The binder covered a patch where the end of a helix, neighbouring loops and the C-terminal tail come together on a HAD family hydrolase from Caldanaerobacter subterraneus. This surface mixes leucines and isoleucines with polar side chains and exposed backbone. All structures and binding effects described here were computed, and none should be taken as a measurement.

Target sequence: MKNFMIEVLMNKGLPFEEVAKEVEEYINYSTGIQTIFQMQWLAERVRQIETAPKEMVNPWEYKDEYNRRLKAVVNRRIESILKKDKRPEDYMVKGSKDFLNYLKKLNLQIYLASGTDFQDVIEETKILGVYDFFDEIVGAPPNKMMSSKDILINKLLNEKHLDARNIVIFGDGKVEIELGRKIGALTIGVASREDELGGIDFIKRERLIKAGAHAIIGDFLEKEQVLKWIGII

Starting binder, a 117-residue nanobody: QVQLQESGGGLVQPGGSLRLSCAASGFTFSSYAGRWYRQAPGEEREFVAFIASRRVITNYADSVKGRFTISRDNGKNTLYLQMNSLKPEDTAVYFCVALDVDLKESWGQGTQVTVSS

A model of the two together, with the target as the first chain:
Amino acid sequence: MKNFMIEVLMNKGLPFEEVAKEVEEYINYSTGIQTIFQMQWLAERVRQIETAPKEMVNPWEYKDEYNRRLKAVVNRRIESILKKDKRPEDYMVKGSKDFLNYLKKLNLQIYLASGTDFQDVIEETKILGVYDFFDEIVGAPPNKMMSSKDILINKLLNEKHLDARNIVIFGDGKVEIELGRKIGALTIGVASREDELGGIDFIKRERLIKAGAHAIIGDFLEKEQVLKWIGII
Amino acid sequence: QVQLQESGGGLVQPGGSLRLSCAASGFTFSSYAGRWYRQAPGEEREFVAFIASRRVITNYADSVKGRFTISRDNGKNTLYLQMNSLKPEDTAVYFCVALDVDLKESWGQGTQVTVSS
Repeated sequence: MKNFMIEVLMNKGLPFEEVAKEVEEYINYSTGIQTIFQMQWLAERVRQIETAPKEMVNPWEYKDEYNRRLKAVVNRRIESILKKDKRPEDYMVKGSKDFLNYLKKLNLQIYLASGTDFQDVIEETKILGVYDFFDEIVGAPPNKMMSSKDILINKLLNEKHLDARNIVIFGDGKVEIELGRKIGALTIGVASREDELGGIDFIKRERLIKAGAHAIIGDFLEKEQVLKWIGII
Repeated sequence: QVQLQESGGGLVQPGGSLRLSCAASGFTFSSYAGRWYRQAPGEEREFVAFIASRRVITNYADSVKGRFTISRDNGKNTLYLQMNSLKPEDTAVYFCVALDVDLKESWGQGTQVTVSS
């Protein structure tokens, strides 16, 4: 996301240092929102450039190009899994699959909300072998500007009539942590290092604490201790 | 050593209420998740309700949502099931279950609940 936005703005004539700083500030502000909202910001920023064409910039075109580039990376991961060169677990936060299985054995209901397009979330969860763990999956609608995380929370509270105190949210973005705090759910920040898919990234930890996370973890390798700490077991 | 004993079952009319209790002994109950299962004659055991060990986190089978409430008193080592708006299809033996961190289950002997006019 960051590199794509930097490239688009630099191609419109802006200097790298100013673009890199502005994009990084926006990414930090907007962590956890859906791709289309970030592309809407990018489109508006392009419109503000005096040398840019005056025609309407369509954020859905930016999203399509970003998704095309992302799919090339994802397809390489899919091929590696299908050829048995890599395991699905190698592309997830450490201990995630074992954690989901443990939750299912506890008769807990498990939900997934992602800012990724719904069809891509479904496909990815199937490739990673975790689709069947989720009682419901919500992704971004293909042609709508609706928050997947708000959609899921609204469904849990208003259609399924769950008490927010009966909800635990695990998330690596400030949006889901802030949402969980707003409704009174228990919030666990997942501050994994991107290169290891585990351990604690200091920048993520600080952001998630500021968002109001009740606790921070780096991965799911100590799942029993996490659930004991939460008070489930 | 882990012992669970259910009580509070009996005969009740449709629409009535019962409160099941499960007394735990021989272990520290506050370190265990609590469950209720039920088994009707000739059927397999069916999940009814779950409660976390030290948090108010619960889950229910769809057939009992809104009518049954699981709770616990860790000071008394007791698990409860409040059953309201009882129906004939709720007739079953109800089992208390304690679940440890290794997912090992400890089961009670069960208590009969019969819903009949």

Residues are numbered sequentially along each chain, not by an antibody scheme. At the start, the binder's CDR2 loop lay along the target's tail, Gly231 to Ile233, and reached Asn166. CDR1 and the framework met the target around Asn107, while CDR3 rested against its Tyr102, Lys105 and Leu106. Mutations were made only in the binder, each trial building on the current lead.

## Trial 1: Ser53 to Ala

It would seem that Ser53 to Ala left predicted affinity about where it was, and the starting design remained the lead. Alanine gave up serine's side-chain hydrogen bonds to the target's tail, and binder residue Arg55 lost a backbone bond to Gly231. However, position 53 kept its backbone pairing with the target's Gly231 and Ile232 and its packing on Ile233, suggesting that the hydroxyl was dispensable.

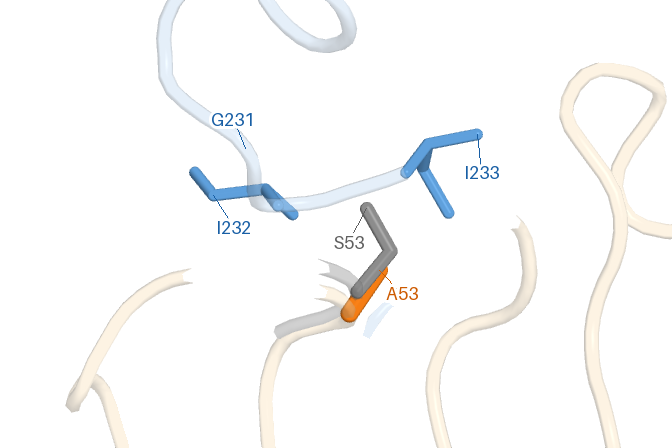
Ser53 to Ala beside the target's Gly231, Ile232 and Ile233, with the old side chain gray, the new one orange and target residues blue. The close-ups each come from a single predicted structure, whose polar contacts are dashed; the description keeps to bonds found in a majority of the models.

## Trial 2: Arg35 to Phe

The Arg35 to Phe mutation severely compromised predicted affinity. In CDR1, arginine had hydrogen-bonded to the target's Asn107 and Lys105 backbone while lying against Leu106. The variant could not be docked reliably, but a phenyl ring has no donor to replace those bonds.

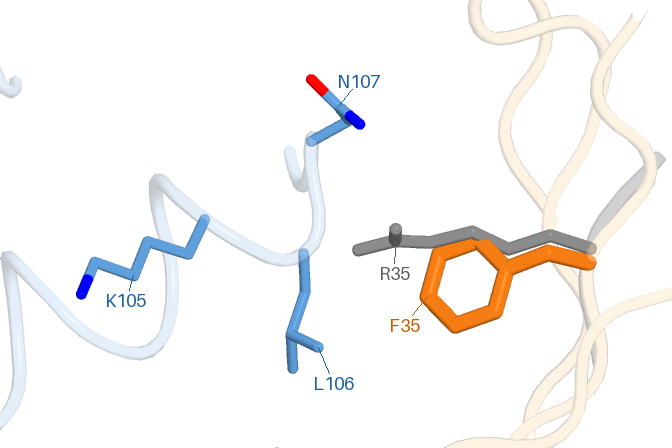
Arg35 to Phe near the target's Lys105, Leu106 and Asn107.

## Trial 3: Arg54 to Phe and Arg55 to Lys

Probably, Arg54 to Phe with Arg55 to Lys left the binder holding on far less tightly, as modelled. Arg54 had hydrogen-bonded to the target's backbone at Lys228 and Ile233, Arg55 had leaned on Leu186 and Ile230, and both had paired with Gly231. No dependable binding arrangement emerged, and the two mutations' effects could not be separated.

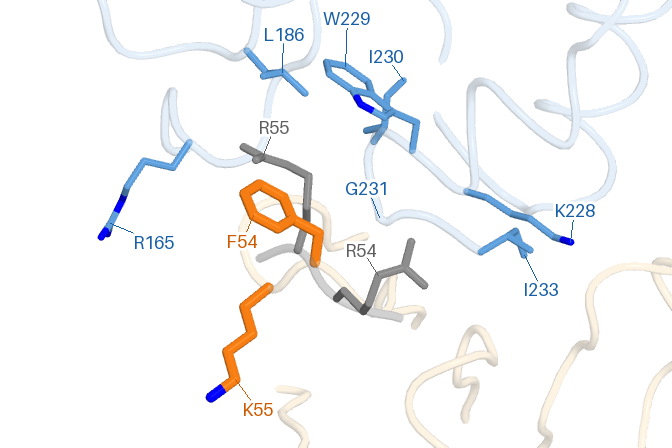
Arg54 to Phe and Arg55 to Lys, laid onto the earlier design's pose, near target residues including Leu186, Lys228, Gly231 and Ile233.

## Trial 4: Arg35 to Lys

For the Arg35 to Lys variant, binding was expected to be stronger than the current lead's, and it became the new lead. Lysine kept the hydrogen bonds to the target's Lys105 backbone and Asn107, still touched Leu106, and added packing against Asn107. The binder's Tyr37 also gained a hydrogen bond to Asn107, although its Leu99 slipped off Leu106. The smaller charged tip may have let the binder settle more closely around the asparagine.

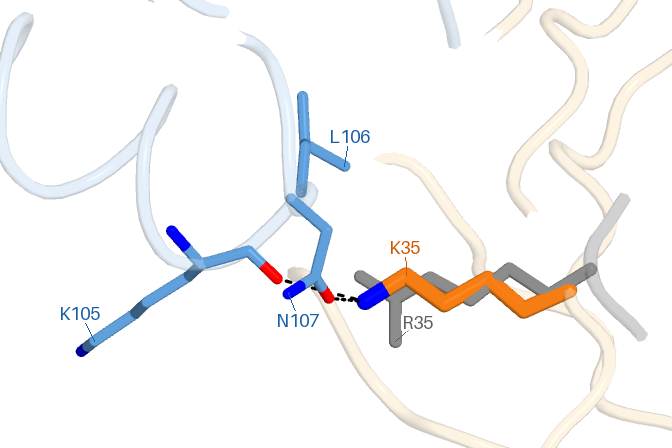
Arg35 to Lys beside the target's Lys105, Leu106 and Asn107.

## Trial 5: Arg54 to Leu

Arg54 to Leu appeared to leave predicted affinity lower. Leucine preserved the contacts with the target's Gly231 but could not hydrogen-bond to the Lys228 backbone, and the binder's Thr58 lost its bond to Asn166. A long donor side chain seemed useful here, where a helix ends and exposes its carbonyls.

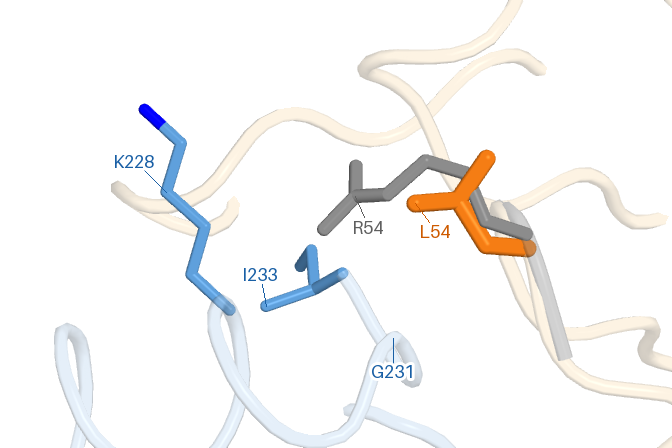
Arg54 to Leu near the target's Lys228, Gly231 and Ile233.

## Trial 6: Ser31 to Lys and Val56 to Ser

Together, Ser31 to Lys and Val56 to Ser reduced predicted affinity. Before and after, position 31 only grazed the target's Ile233, and position 56 its Arg165 and Asn166. Elsewhere, the binder's Lys35 stopped packing against Asn107 and its Arg55 lost the backbone bond to Gly231. The cost may have been indirect, and could not be assigned to either mutation.

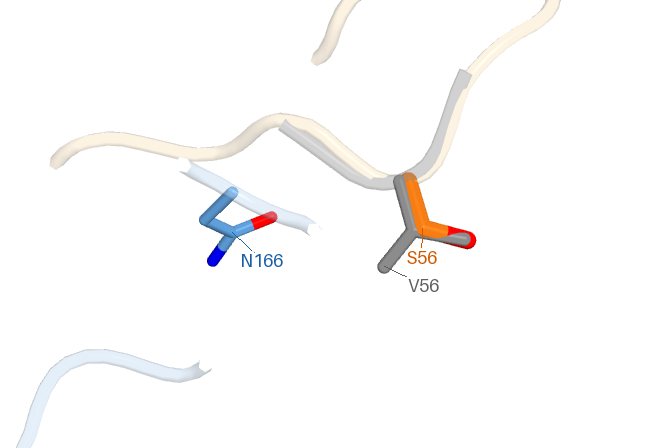
Val56 to Ser beside the target's Asn166.

## Trial 7: Leu99 to Ile

Leu99 to Ile probably made the binder grip more tightly, according to the predictions, and it joined Lys35 in the lead. This CDR3 leucine had only brushed the target's Leu106 and Ile233, whereas isoleucine packed against Leu106. Moving the branch closer to the backbone apparently restored the hydrophobic contact lost in trial 4.

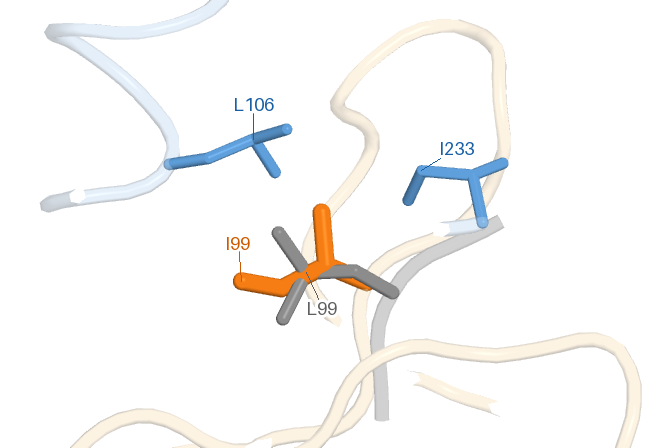
Leu99 to Ile near the target's Leu106 and Ile233.

## Trial 8: Leu103 to Val

With Leu103 to Val, expected binding was much weaker than the current lead's. Leucine had spanned the target's Tyr102, Lys105 and Leu106, but the shorter valine reached only Tyr102. The binder's Val101 also lost contact with the target's Glu224, and the binder's Asp102 came close to that like-charged glutamate. Leucine's reach likely helped seat CDR3 on the helix.

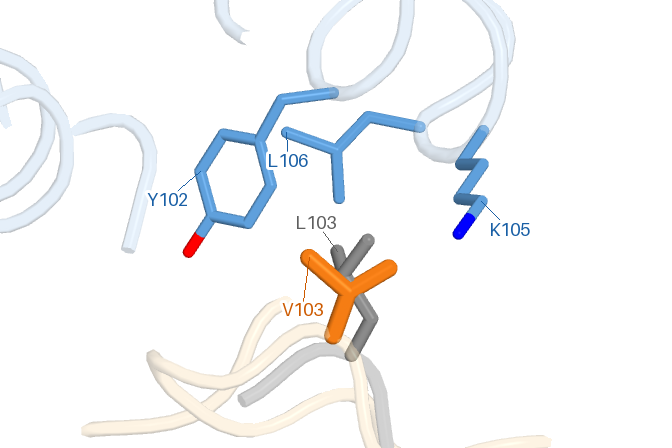
Leu103 to Val against the target's Tyr102, Lys105 and Leu106.

## Trial 9: Phe50 to Trp

It would seem that Phe50 to Trp left predicted affinity far lower. Phenylalanine had nestled against the target's Leu106 and Leu108. The variant yielded no trustworthy complex, so crowding by the larger indole ring was only a plausible explanation.

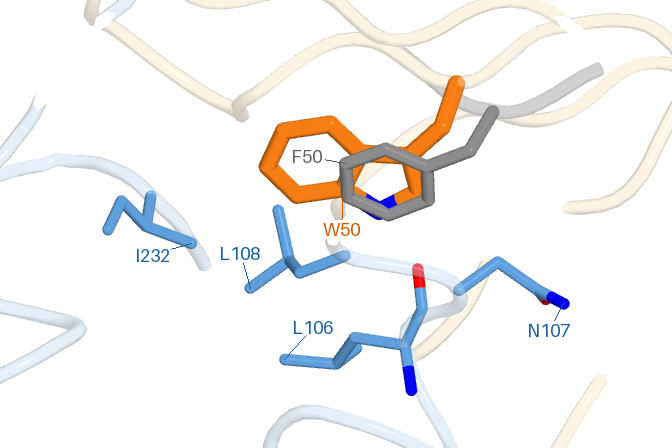
Phe50 to Trp near the target's Leu106, Asn107, Leu108 and Ile232.

## Trial 10: Lys35 to Arg and Ser53 to Gly

The Lys35 to Arg and Ser53 to Gly mutations sharply cut predicted affinity. Arginine kept its hydrogen bonds but gave up packing on the target's Asn107, reversing the mutation from trial 4. Glycine retained backbone pairing with the tail but lost serine's side-chain bonds and the Ile233 packing that alanine had preserved. Both may have contributed, though glycine was never tested alone.

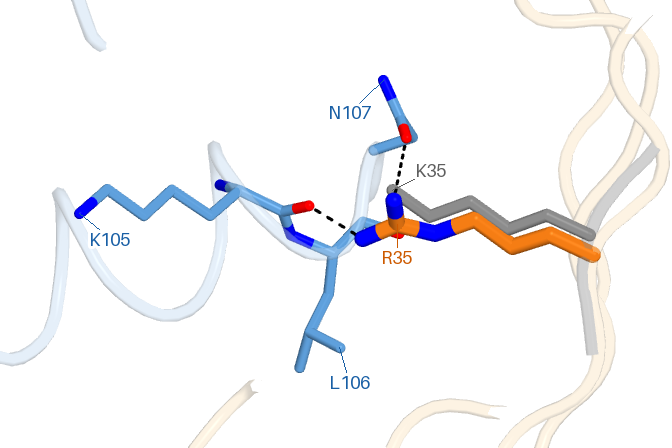
Lys35 to Arg beside the target's Lys105, Leu106 and Asn107.

## Trial 11: Phe50 to Ile

Probably, Phe50 to Ile left the modelled binder attached about as tightly, and the lead kept phenylalanine. Isoleucine packed on the same target residues, Leu106 and Leu108, although the binder's Tyr37 lost its bond to Asn107. Taken with the tryptophan result, this suggested a site that needed moderate hydrophobic bulk but not necessarily a ring.

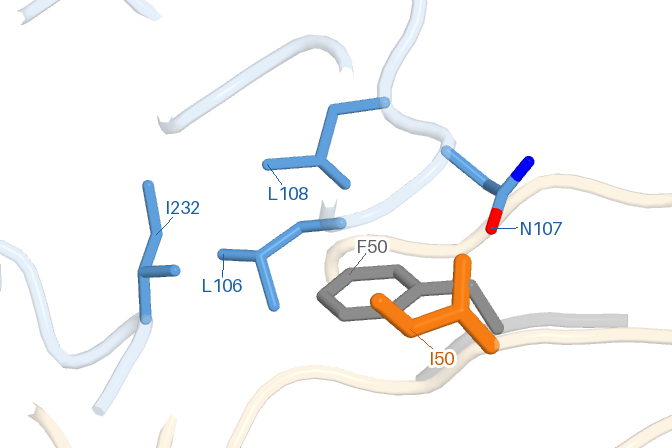
Phe50 to Ile near the target's Leu106, Asn107, Leu108 and Ile232.

## Trial 12: Val101 to Tyr and Asp102 to Arg

For the variant combining Val101 to Tyr and Asp102 to Arg, expected binding was far weaker than the current lead's. Val101 had packed against the target's Glu224, Lys228 and Ile233, its backbone bonding to the target's Tyr102, which the binder's Asp102 hardly touched. The variant's placement was too uncertain to interpret. Tyrosine may have been too large, but arginine could also have been responsible.

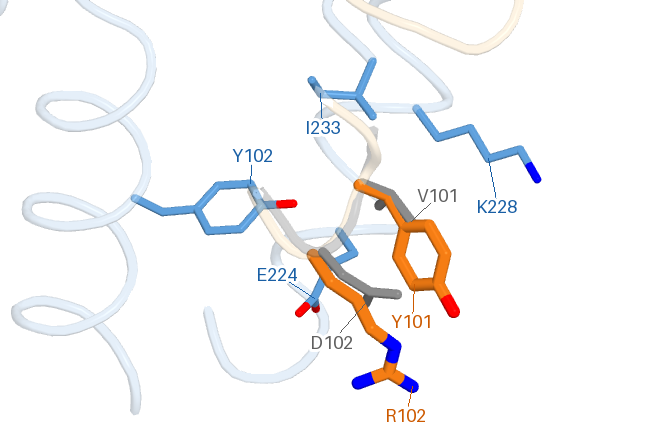
Val101 to Tyr and Asp102 to Arg near the target's Tyr102, Glu224, Lys228 and Ile233.

## Trial 13: Lys35 to Trp

Lys35 to Trp seemed to leave predicted affinity much lower. As with phenylalanine here, no convincing complex was found. A rigid, bulky ring was presumably a poor substitute for a flexible chain that could lie along the target's Leu106 and bond to Asn107 and the Lys105 backbone.

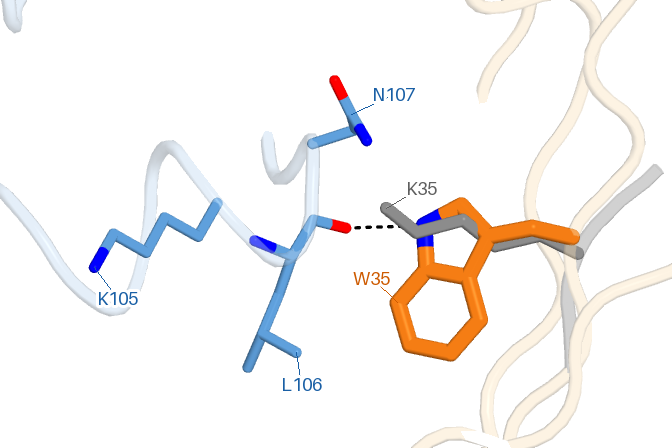
Lys35 to Trp near the target's Lys105, Leu106 and Asn107.

## Trial 14: Ser53 to Phe and Val101 to Gln

Ser53 to Phe and Val101 to Gln together greatly compromised predicted affinity. Both original residues had touched the target's Ile233, and the variant had no reliable docked position. Phenylalanine might have obstructed backbone pairing with the tail, or glutamine might have disrupted valine's packing, but neither was tested alone.

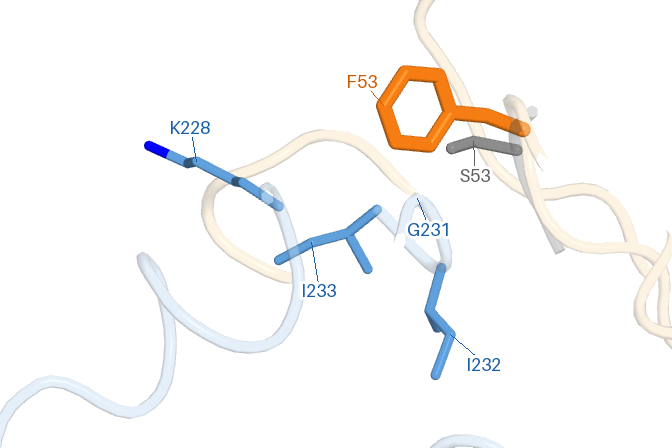
Ser53 to Phe near the target's Lys228, Gly231, Ile232 and Ile233.

## Trial 15: Arg55 to Gly and Val56 to Pro

Arg55 to Gly with Val56 to Pro probably tightened binding, by prediction, and both passed into the lead. Glycine made no lasting target contact, giving up arginine's bonds to Ile230 and Gly231. Proline packed on the target's Arg165, which valine had only skimmed. The pair may have favored a better CDR2 turn, or eased repulsion near Arg165, but their separate contributions remained unknown.

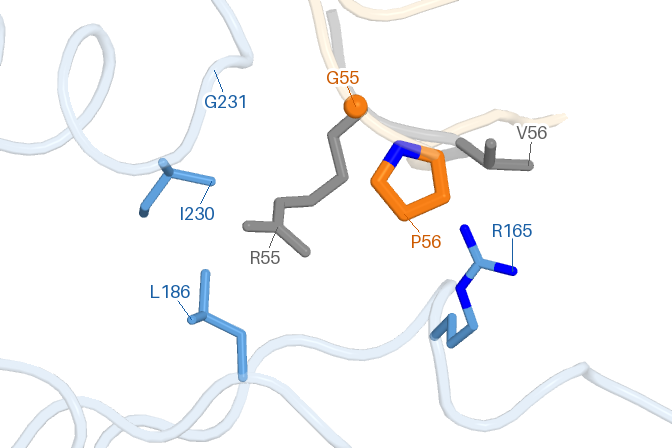
Arg55 to Gly and Val56 to Pro near the target's Arg165, Leu186, Ile230 and Gly231.

## Trial 16: Thr58 to Gly

With Thr58 to Gly, expected binding fell far below the current lead's. Threonine had made a backbone hydrogen bond to the target's Asn166, while glycine scarcely touched it. Glycine has the same backbone bonding groups, so the loss suggested that threonine's branched side chain had held the strand in shape.

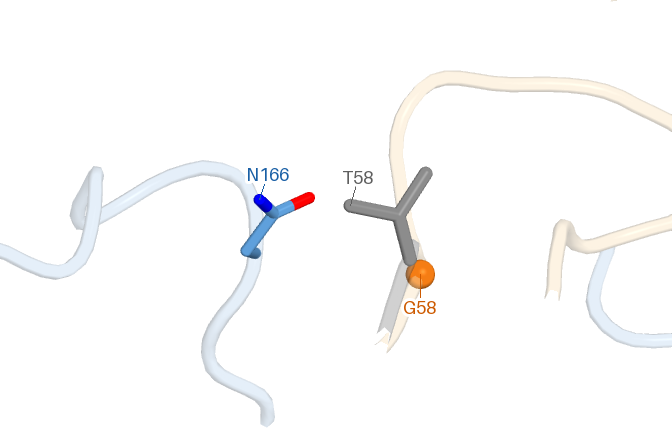
Thr58 to Gly beside the target's Asn166.

## The final design and the target's preferences

The best design came from trial 15 and carried Arg35 to Lys, Arg55 to Gly, Val56 to Pro and Leu99 to Ile. Its predicted binding was far stronger than the starting design's, and its interface was modelled with confidence.

Final sequence: QVQLQESGGGLVQPGGSLRLSCAASGFTFSSYAGKWYRQAPGEEREFVAFIASRGPITNYADSVKGRFTISRDNGKNTLYLQMNSLKPEDTAVYFCVAIDVDLKESWGQGTQVTVSS

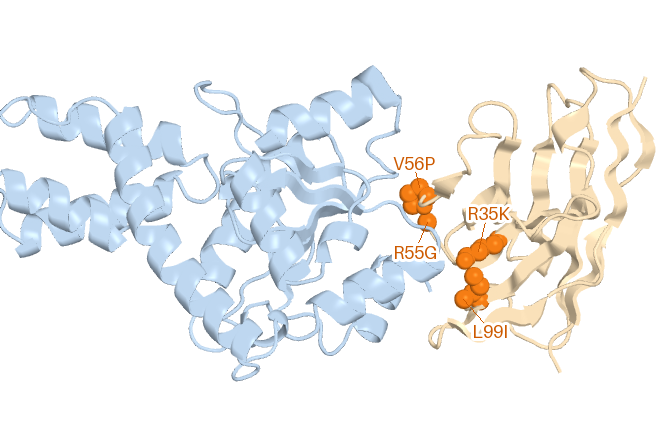
The final complex, with the target pale blue, the binder pale orange and side chains that differ from the start as orange spheres.

Around the target's Lys105 to Leu108, the predictions favored a slender donor at binder position 35, with lysine ahead of arginine, and well-fitted hydrophobic residues nearby: phenylalanine or isoleucine at 50, isoleucine at 99 and leucine at 103. Along the target's tail, they favored backbone pairing through serine or alanine at 53, with arginine at 54. Toward the target's Arg165 and Asn166, they favored the binder's Gly55 and Pro56 as a pair, and threonine at 58.

The predictions argued against aromatic rings at 35, tryptophan at 50, leucine at 54, valine at 103 and glycine at 58. Replacing Val101 or putting glycine or phenylalanine at 53 also fared poorly, though only alongside other mutations. Overall, they favored a binder that hydrogen-bonds to the target's exposed backbone and covers its Leu106 closely without excess bulk.